# VH and VL substitutions in an antibody Fv against a DUF960 protein

A tyrosine ends the chain of this DUF960 domain-containing protein from Listeriaceae, offering a binder both an aromatic ring and a terminal backbone. The structures and binding outcomes that follow are computer predictions, not measurements.

Target: MAKSKLFCHGKRRESHKMPPKYRTRAIDAEIPFEIQDILWQLFTILKQSQKPIDYLHVFELSIEPETQRQTIYHRQEVPAYKKTVHATLTTTKPIHHTIWIIEEADYLMMLFPSDY

Starting Fv: VH: EVKLVESGGGLVKPGGSLKLSCAASGFSLGDRRLSWVRQTPEKRLEWVVSILPDGKASYLDSVKGRFTVSRDNARNILYLQMTSLRSEDTAMYFCARKRIGITRTGRLMYVWGAGTSVTVSS VL: DVLMTQTPLSLPVSLGDQASISCRSSQTLVSYFGNNYLDWFLQKPGQSPKLLIYKASNRASGVPDRFSGSGSGTDFTLKISRVEAEDLGVYYCFQSNTAPYTFGGGTKLEIK

In silico complex, binder last:
Amino acid sequence: MAKSKLFCHGKRRESHKMPPKYRTRAIDAEIPFEIQDILWQLFTILKQSQKPIDYLHVFELSIEPETQRQTIYHRQEVPAYKKTVHATLTTTKPIHHTIWIIEEADYLMMLFPSDY
Amino acid sequence: EVKLVESGGGLVKPGGSLKLSCAASGFSLGDRRLSWVRQTPEKRLEWVVSILPDGKASYLDSVKGRFTVSRDNARNILYLQMTSLRSEDTAMYFCARKRIGITRTGRLMYVWGAGTSVTVSS
Amino acid sequence: DVLMTQTPLSLPVSLGDQASISCRSSQTLVSYFGNNYLDWFLQKPGQSPKLLIYKASNRASGVPDRFSGSGSGTDFTLKISRVEAEDLGVYYCFQSNTAPYTFGGGTKLEIK
């Protein structure tokens, strides 16, 4: 953990504590932990690379026809960001889904669009 | 259509108890942040309590220990149990949900019920 | 709890004037993710509050572009570039960065 308290220097002060991460019962039932972890990693990479980030992140999961690898298309609208990642899964088979991560100030939620 | 309908308000003496209900339709309560908000006769707005998906709740300091939020996911109802009521608890009580729209325009909105009136008077 | 202080409490204007309302918080409203969790609501007489601005500067659906929000951290401003009769009512700032969430005390926009 960085310092327990960052300096307040008159511009902006970030929260020092990552809010809890939740998932819907549908995500828990249908999405393997290996894939959930990858989605959280992609979210974290974006968070570390820019501020602010959008409150809605869309992950479109598909299966690459030739290699049968997990393709993940991660996007947000504001500020604009799009990235495609091809993941080699070790414990699970690739899947086809659309998954969201939504930001609230005091928690994050992974969910299907239909859960919303 | 996402809809919230509050009930259970009424007139009660100081020190009394009242249980408010918020019936939700068009969505499941269990995976959502839900909140009770009140507006006093002086038009002051107060966010009374929020309940998180894991059941943890954050209360307005002046109601801590007296109010308890809970939900019944099977019936899709949010409750607010109020005890040790005081005259300053007199307000219209709303239940509320923040909603994210799919389109770029109007991506954030709040869904409020019409409210239920609570009057605490001797 | 985060204290939200709005100024002025009452703002008399003539139609067509510019109006400016200030909201100050007792601690930062910047989230872990770098967003300012400060919203503005308008409550017109006889109506429920309606969202105008979210995350400090984003207009909600159907809100005219004469409304703009600005600010970051602890200091926020709502501006109306040209006041119309339909803009009259009470304006509230609201923080949803730190539970319990809190409203400002309100600013009544009224005709001189």

Numbering is sequential along each chain. Binder residues are marked VH or VL, and unmarked residues belong to the target. Initially, VH gathers around the terminal Tyr116, while CDR-L1 lies against Ile53 and Glu103. Each mutant is built on, and compared with, the best design so far, called the incumbent.

## VH Arg99Val and VL Tyr54Leu

VH Arg99, in CDR-H3, rests on Tyr116, and framework residue VL Tyr54 grazes Tyr55. For the Arg99Val/Tyr54Leu mutant, predicted binding is about the same, so the starting design remains the incumbent. The valine only brushes Tyr116, the leucine makes no lasting contact, and VL Tyr32 loses its backbone hydrogen bond to Lys47. These contacts appear dispensable here.

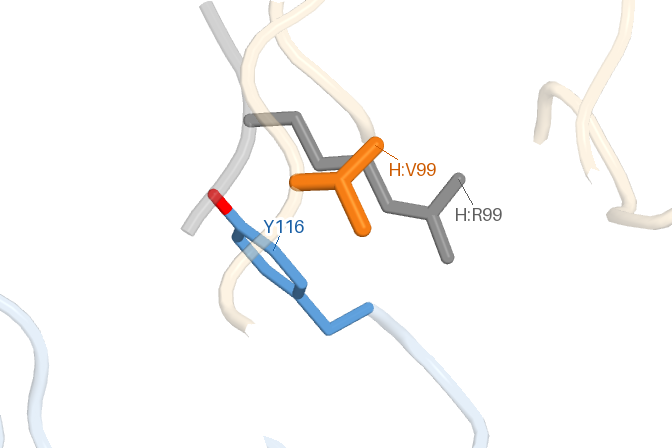
VH Arg99Val beside Tyr116, with the old side chain gray, the new one orange and target residues blue. Here and below, any dashes link polar atoms that lie close in one sampled model; the text follows the consensus of the predictions, so the two can differ.

## VL Val30Thr

VL Val30, in CDR-L1, lightly touches Ser15. If Val30Thr is applied, binding is expected to stay flat, and the incumbent stands. The threonine, similar in shape but polar, finds no steady partner, which suggests a peripheral position.

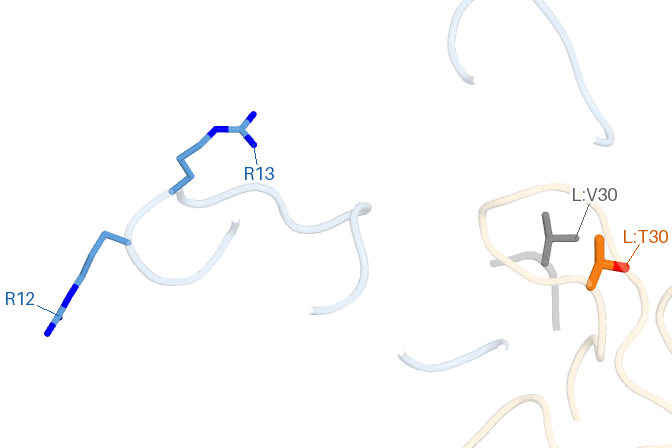
VL Val30Thr with Arg12 and Arg13.

## VH Arg104Ser/Gly106Ser

In CDR-H3, VH Arg104 lies against Glu77, while VH Gly106 has no regular contact. When both become serine, the modelled complex is essentially no different, and neither is kept. VH Ser104 hydrogen-bonds to Glu77 through its backbone, perhaps compensating for the lost packing, and VH Ser106 remains unengaged.

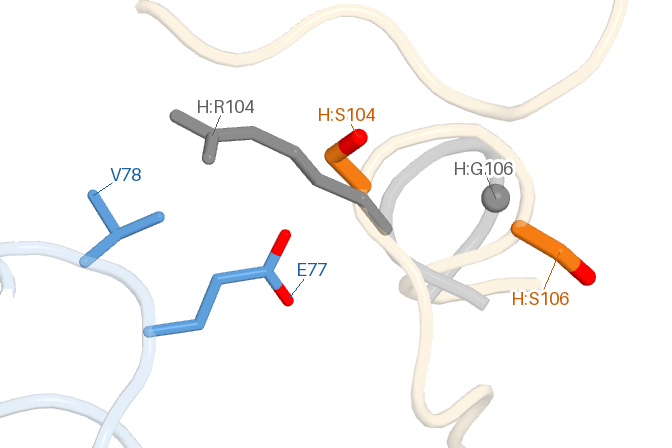
VH Arg104Ser/Gly106Ser near Glu77 and Val78.

## VH Ile100Leu

VH Ile100, in CDR-H3, nestles among Tyr55, Ile102 and Tyr116, and its backbone hydrogen-bonds to Tyr116. The Ile100Leu mutant is predicted to bind about as well, leaving the incumbent in place. Leucine preserves those contacts and also reaches Trp100. This hydrophobic patch seems to accept either isomer.

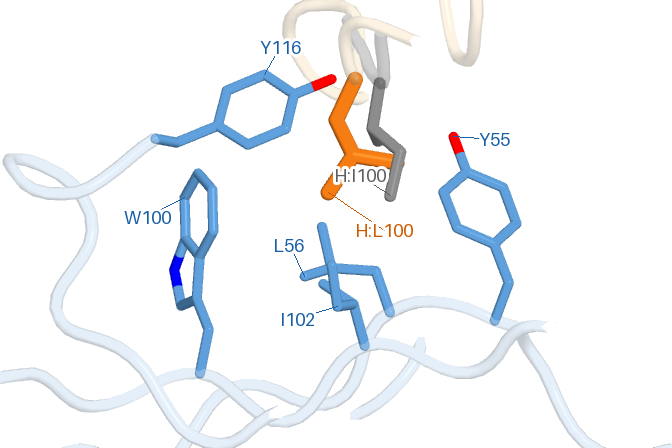
VH Ile100Leu among Tyr55, Leu56, Trp100, Ile102 and Tyr116.

## VL Tyr37Ser

VL Tyr37, in CDR-L1, hydrogen-bonds to Glu103 and covers Glu103, Glu104 and Ala105. With Tyr37Ser applied, computed binding stays level, and the tyrosine is retained. Serine scarcely reaches Glu103, and VL Asn35 loses its bond to that glutamate. VL Phe33 trades Pro19 and Lys47 for Asp54 and Tyr55, an adjustment that may offset the losses.

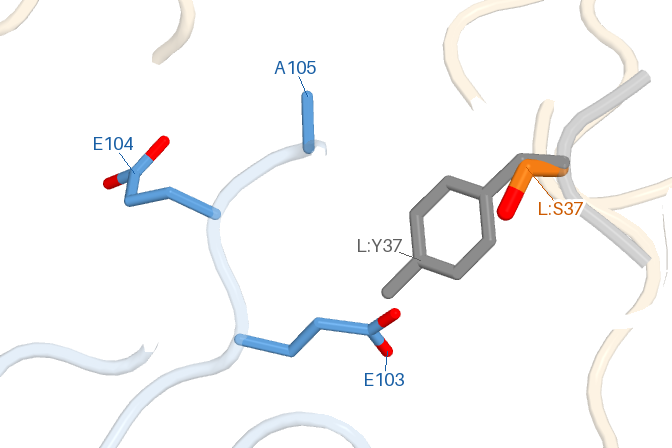
VL Tyr37Ser beside Glu103, Glu104 and Ala105.

## VH Arg33His

VH Arg33, in CDR-H1, forms a salt bridge with Asp106 and leans on Tyr107. When Arg33His is introduced, the predicted complex is hardly different, and the incumbent stays. Histidine gives up the bridge but packs and hydrogen-bonds with Tyr107, while the VH Arg99 backbone gains a bond to Tyr116. The charge pair is apparently replaceable.

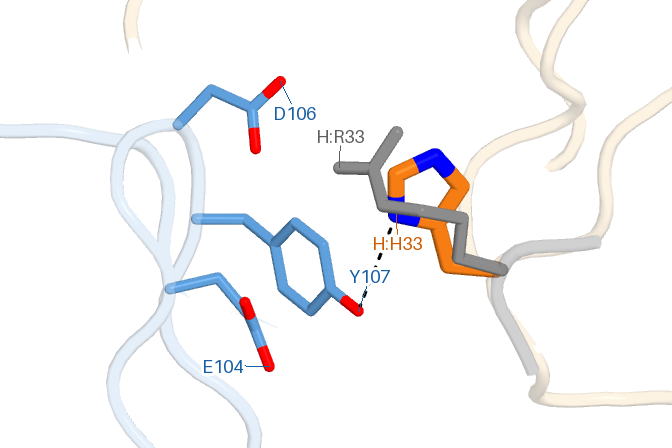
VH Arg33His with Glu104, Asp106 and Tyr107.

## VH Pro53Lys

VH Pro53, in CDR-H2, sits against Tyr22, Tyr107 and Met109. For Pro53Lys, the interface is predicted to bind much as before, and proline is kept. The pose shifts as the lysine meets Asp115 and bonds to its backbone. CDR-H1 loses its salt bridges to Arg25 and Asp106, while CDR-L1 gains backbone bonds to Glu103, so gains and losses plausibly cancel.

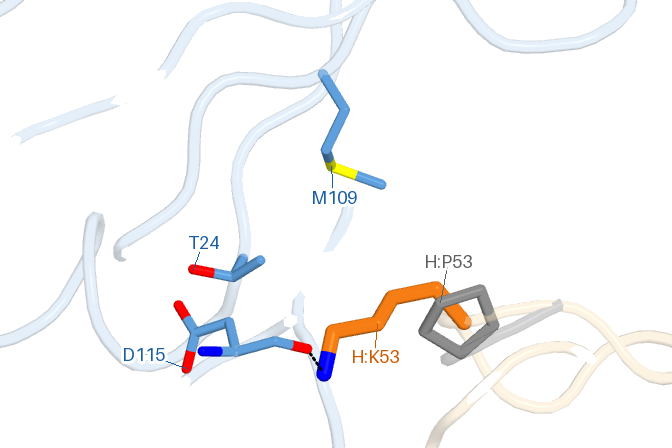
VH Pro53Lys with Thr24, Met109 and Asp115, the old binder overlaid on the new pose.

## VH Gly106Pro and VL Asn97Leu

VH Gly106 has no steady partner, and VL Asn97, in CDR-L3, just brushes Ala105. If Gly106Pro/Asn97Leu is applied, predicted binding goes up, and this mutant becomes the incumbent.

The proline packs against Leu56, whereas the leucine still only brushes Ala105. VH Ile100 gains Trp100 but loses Tyr55, Ile102 and its backbone bond to Tyr116, and VL Tyr54 now hydrogen-bonds to Tyr55. Proline may stiffen the loop while adding nonpolar surface, which the earlier serine would not do, but neither substitution is tested alone.

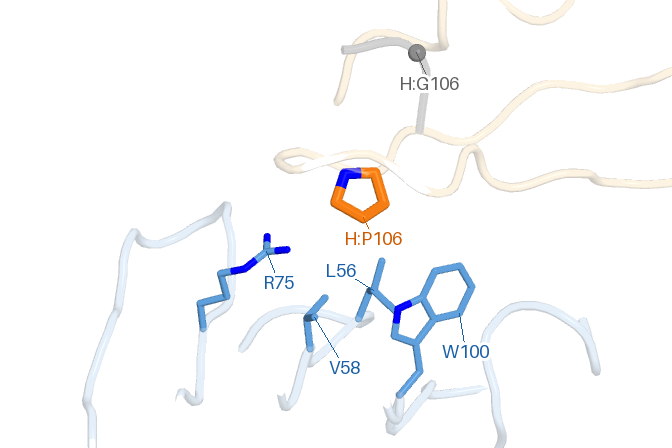
VH Gly106Pro with Leu56, Val58, Arg75 and Trp100, the old binder overlaid on the new pose.

## VH Asp31Glu

VH Asp31, in CDR-H1, pairs its charge with Arg25. When Asp31Glu is introduced, the modelled complex is about as tight, so aspartate stays. The longer side chain lies along Thr24 and Arg25 and bonds to the Arg25 backbone. It also loses the salt bridge and approaches the like-charged Asp115, which probably cancels any benefit.

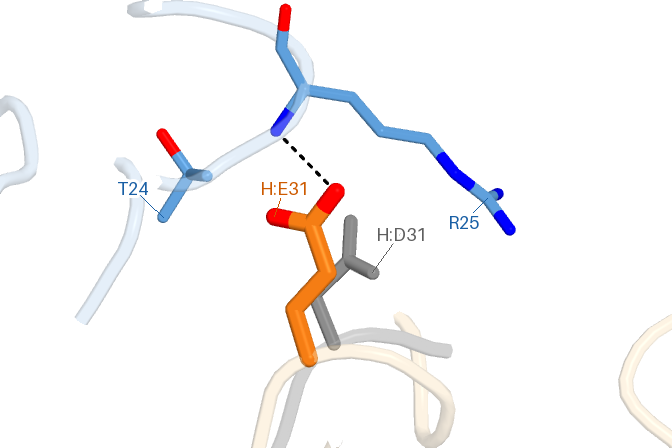
VH Asp31Glu with Thr24 and Arg25, the old binder overlaid on the new pose.

## VH Ile100Leu alongside VH Pro106

In the current incumbent, VH Ile100 touches Trp100 and Tyr116. For this Ile100Leu mutant, the interface is predicted to bind better, and the substitution is carried forward. Leucine touches the same residues, so the contacts do not explain the gain. Its branching may suit the repositioned loop, since the same substitution was neutral in the starting design.

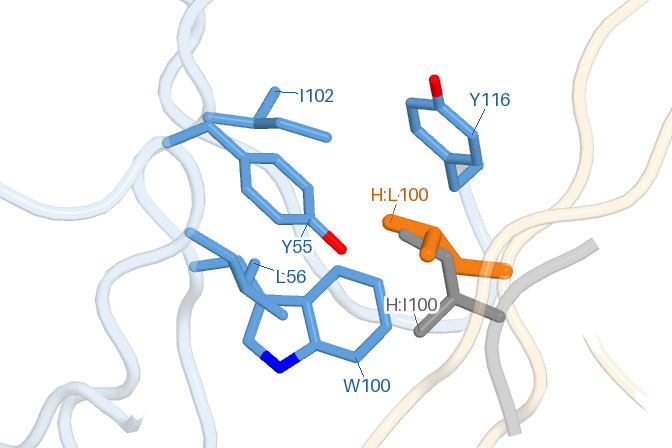
VH Ile100Leu with Tyr55, Leu56, Trp100, Ile102 and Tyr116.

## VL Asn35Tyr

VL Asn35, in CDR-L1, hydrogen-bonds to Glu103 and to the Ile53 backbone. If Asn35Tyr is applied, predicted binding falls sharply, and the mutant is dropped. No reliable pose emerges, so its contacts are unknown. A bulky ring probably cannot fit where a small amide links these residues.

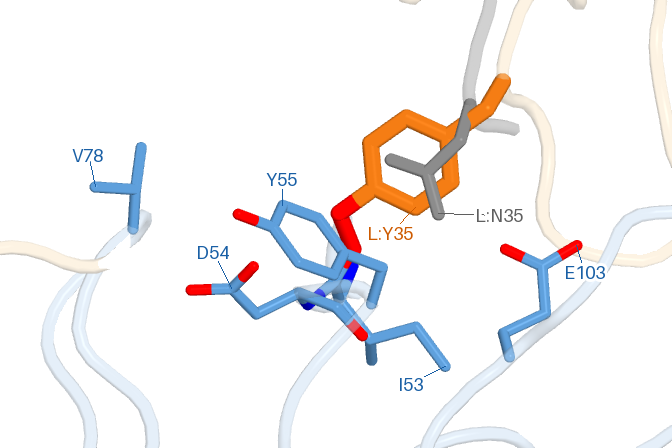
VL Asn35Tyr near Ile53, Asp54, Tyr55, Val78 and Glu103.

## VH Arg107Tyr

VH Arg107, in CDR-H3, forms a salt bridge with Glu77 in the incumbent. When Arg107Tyr is introduced, the computed complex is far weaker, and arginine is retained. The new ring merely grazes Tyr55. VH Lys98 also leaves Tyr116, and VH Arg104 loses its backbone bond to Arg75, suggesting that the charge pair steadies much of the loop.

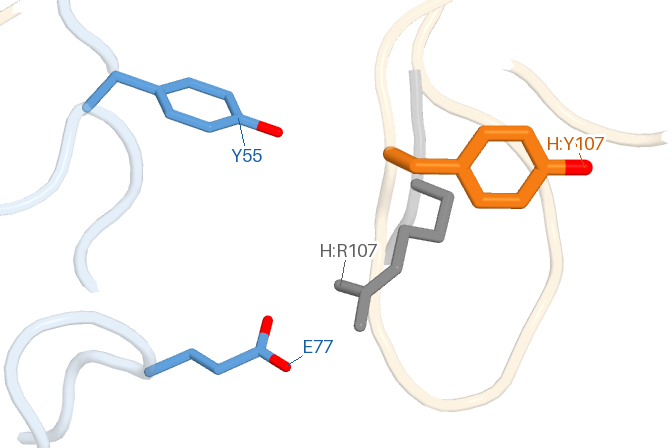
VH Arg107Tyr with Tyr55 and Glu77.

## VL Ser31His

VL Ser31, in CDR-L1, hydrogen-bonds to Glu103. The Ser31His mutant is predicted to bind worse and is set aside. Histidine keeps that bond, packs against Glu103 and Ala105, and bonds to the backbone of Glu104 and Ala105. The richer contacts do not account for the decline, though crowding or the cost of burying a larger polar group might.

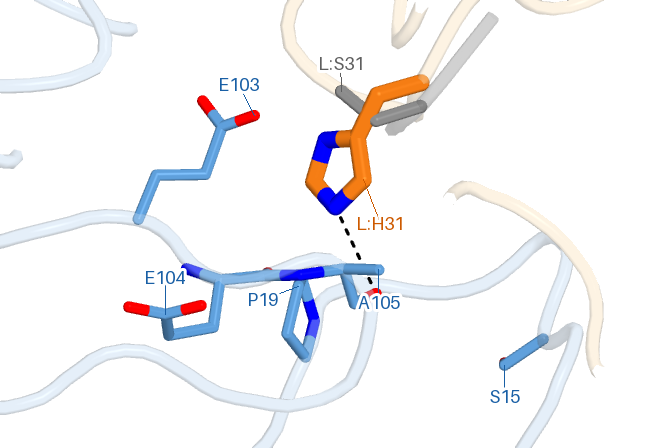
VL Ser31His with Ser15, Pro19, Glu103, Glu104 and Ala105.

## VL Tyr37Arg

VL Tyr37 still covers Glu103 through Ala105, bonding to Glu103 and now to the Glu104 backbone. With Tyr37Arg applied, binding is expected to drop steeply, and the incumbent holds. The mutant has no dependable pose, despite placing a positive residue by an acidic surface. Because serine was tolerated in the starting design, the likelier problem is accommodating a long, charged side chain, rather than losing the ring.

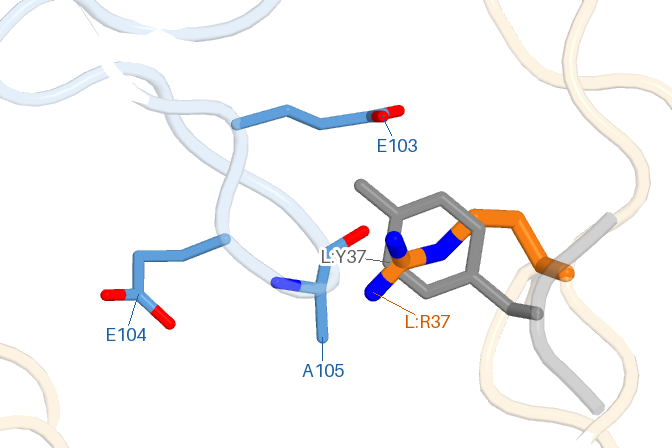
VL Tyr37Arg beside Glu103, Glu104 and Ala105.

## VH Leu100Met/Leu108Phe

In CDR-H3, VH Leu100 packs against Trp100 and Tyr116, and VH Leu108 against Tyr116. When Leu100Met/Leu108Phe is introduced, the predicted complex is much weaker, so both leucines stay. Both new side chains touch Tyr55 and Tyr116, and the methionine exchanges Trp100 for Leu56. VH Lys98 loses Tyr116, and VH Arg104 its bond to Arg75. The pair may distort the loop, but their separate effects are unknown.

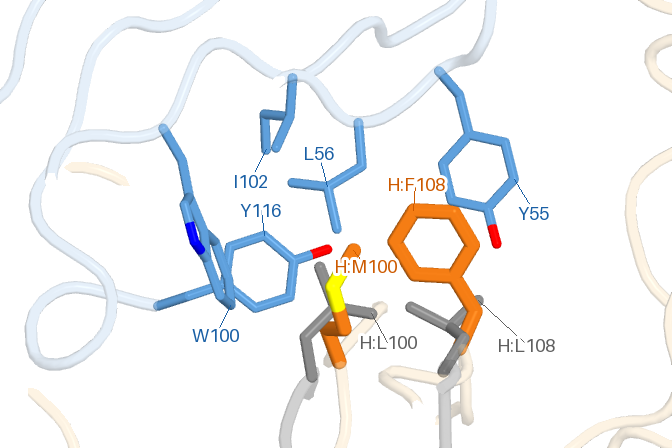
VH Leu100Met/Leu108Phe among Tyr55, Leu56, Trp100, Ile102 and Tyr116.

## VH Arg32Lys

VH Arg32, in CDR-H1, packs against Asp115 and Tyr116 and hydrogen-bonds to the backbone from Ser114 to Tyr116. For Arg32Lys, modelled binding is better, and the mutant becomes the incumbent. Lysine keeps the packing without those hydrogen bonds, so the contacts alone leave the gain unexplained. A slimmer cation may sit more easily beside the acidic chain end.

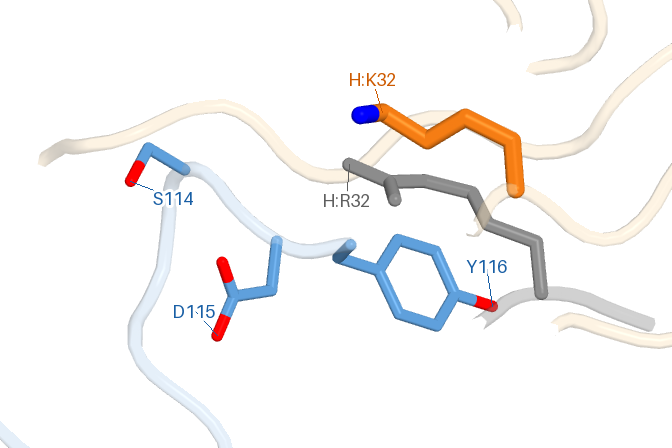
VH Arg32Lys with Ser114, Asp115 and Tyr116.

## VL Ser31Lys

VL Ser31 retains its hydrogen bond to Glu103. If Ser31Lys is applied, predicted binding goes down sharply, and serine is kept. The mutant cannot be placed on the target with confidence. Taken with the histidine result, this suggests that small size matters more here than a charge opposite to the glutamate's.

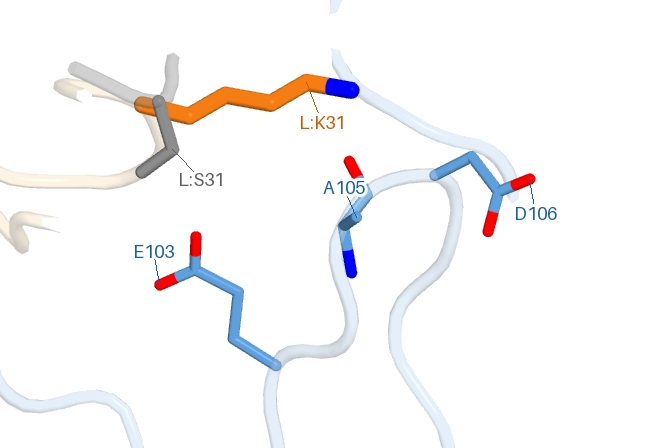
VL Ser31Lys with Glu103, Ala105 and Asp106, the mutant overlaid on the earlier design's pose.

## VH Arg32Lys/Ile100Leu/Gly106Pro with VL Asn97Leu

The best design combines these substitutions. It is predicted to bind far better than the starting Fv, although its modelled interface is only moderately certain.

Final Fv: VH: EVKLVESGGGLVKPGGSLKLSCAASGFSLGDKRLSWVRQTPEKRLEWVVSILPDGKASYLDSVKGRFTVSRDNARNILYLQMTSLRSEDTAMYFCARKRLGITRTPRLMYVWGAGTSVTVSS VL: DVLMTQTPLSLPVSLGDQASISCRSSQTLVSYFGNNYLDWFLQKPGQSPKLLIYKASNRASGVPDRFSGSGSGTDFTLKISRVEAEDLGVYYCFQSLTAPYTFGGGTKLEIK

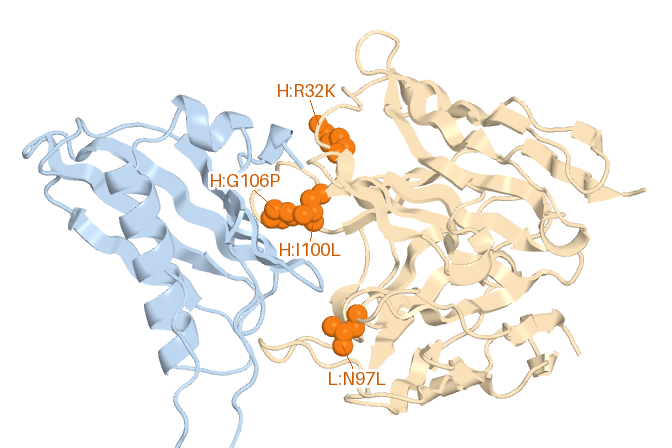
The final complex, with the target pale blue, the binder pale orange and side chains that differ from the start as orange spheres.

The predictions favor a binder that grips the chain end and the nearby hydrophobic patch. That means lysine at VH 32 against Asp115 and Tyr116, and leucine at VH 100 against Trp100 and Tyr116. Proline at VH 106 covers Leu56 and Trp100, though it shares its credit with VL Leu97. Arginine at VH 107 supplies the partner for Glu77.

Around Glu103, the predictions favor neutral hydrogen-bonding groups: small ones at VL 31 and VL 35, and tyrosine at VL 37, where serine also serves in the starting design. VL Tyr32 and VL Phe33, never substituted, supply aromatic packing against Pro19 and Lys47, with the phenylalanine also reaching Phe43, Ile53 and Leu108.

The changes to avoid are added bulk at VL 31 or VL 35, long cations at VL 31 or VL 37, tyrosine at VH 107, and methionine at VH 100 combined with phenylalanine at VH 108. On this surface, fit appears to count for more than extra contacts or an opposite charge alone.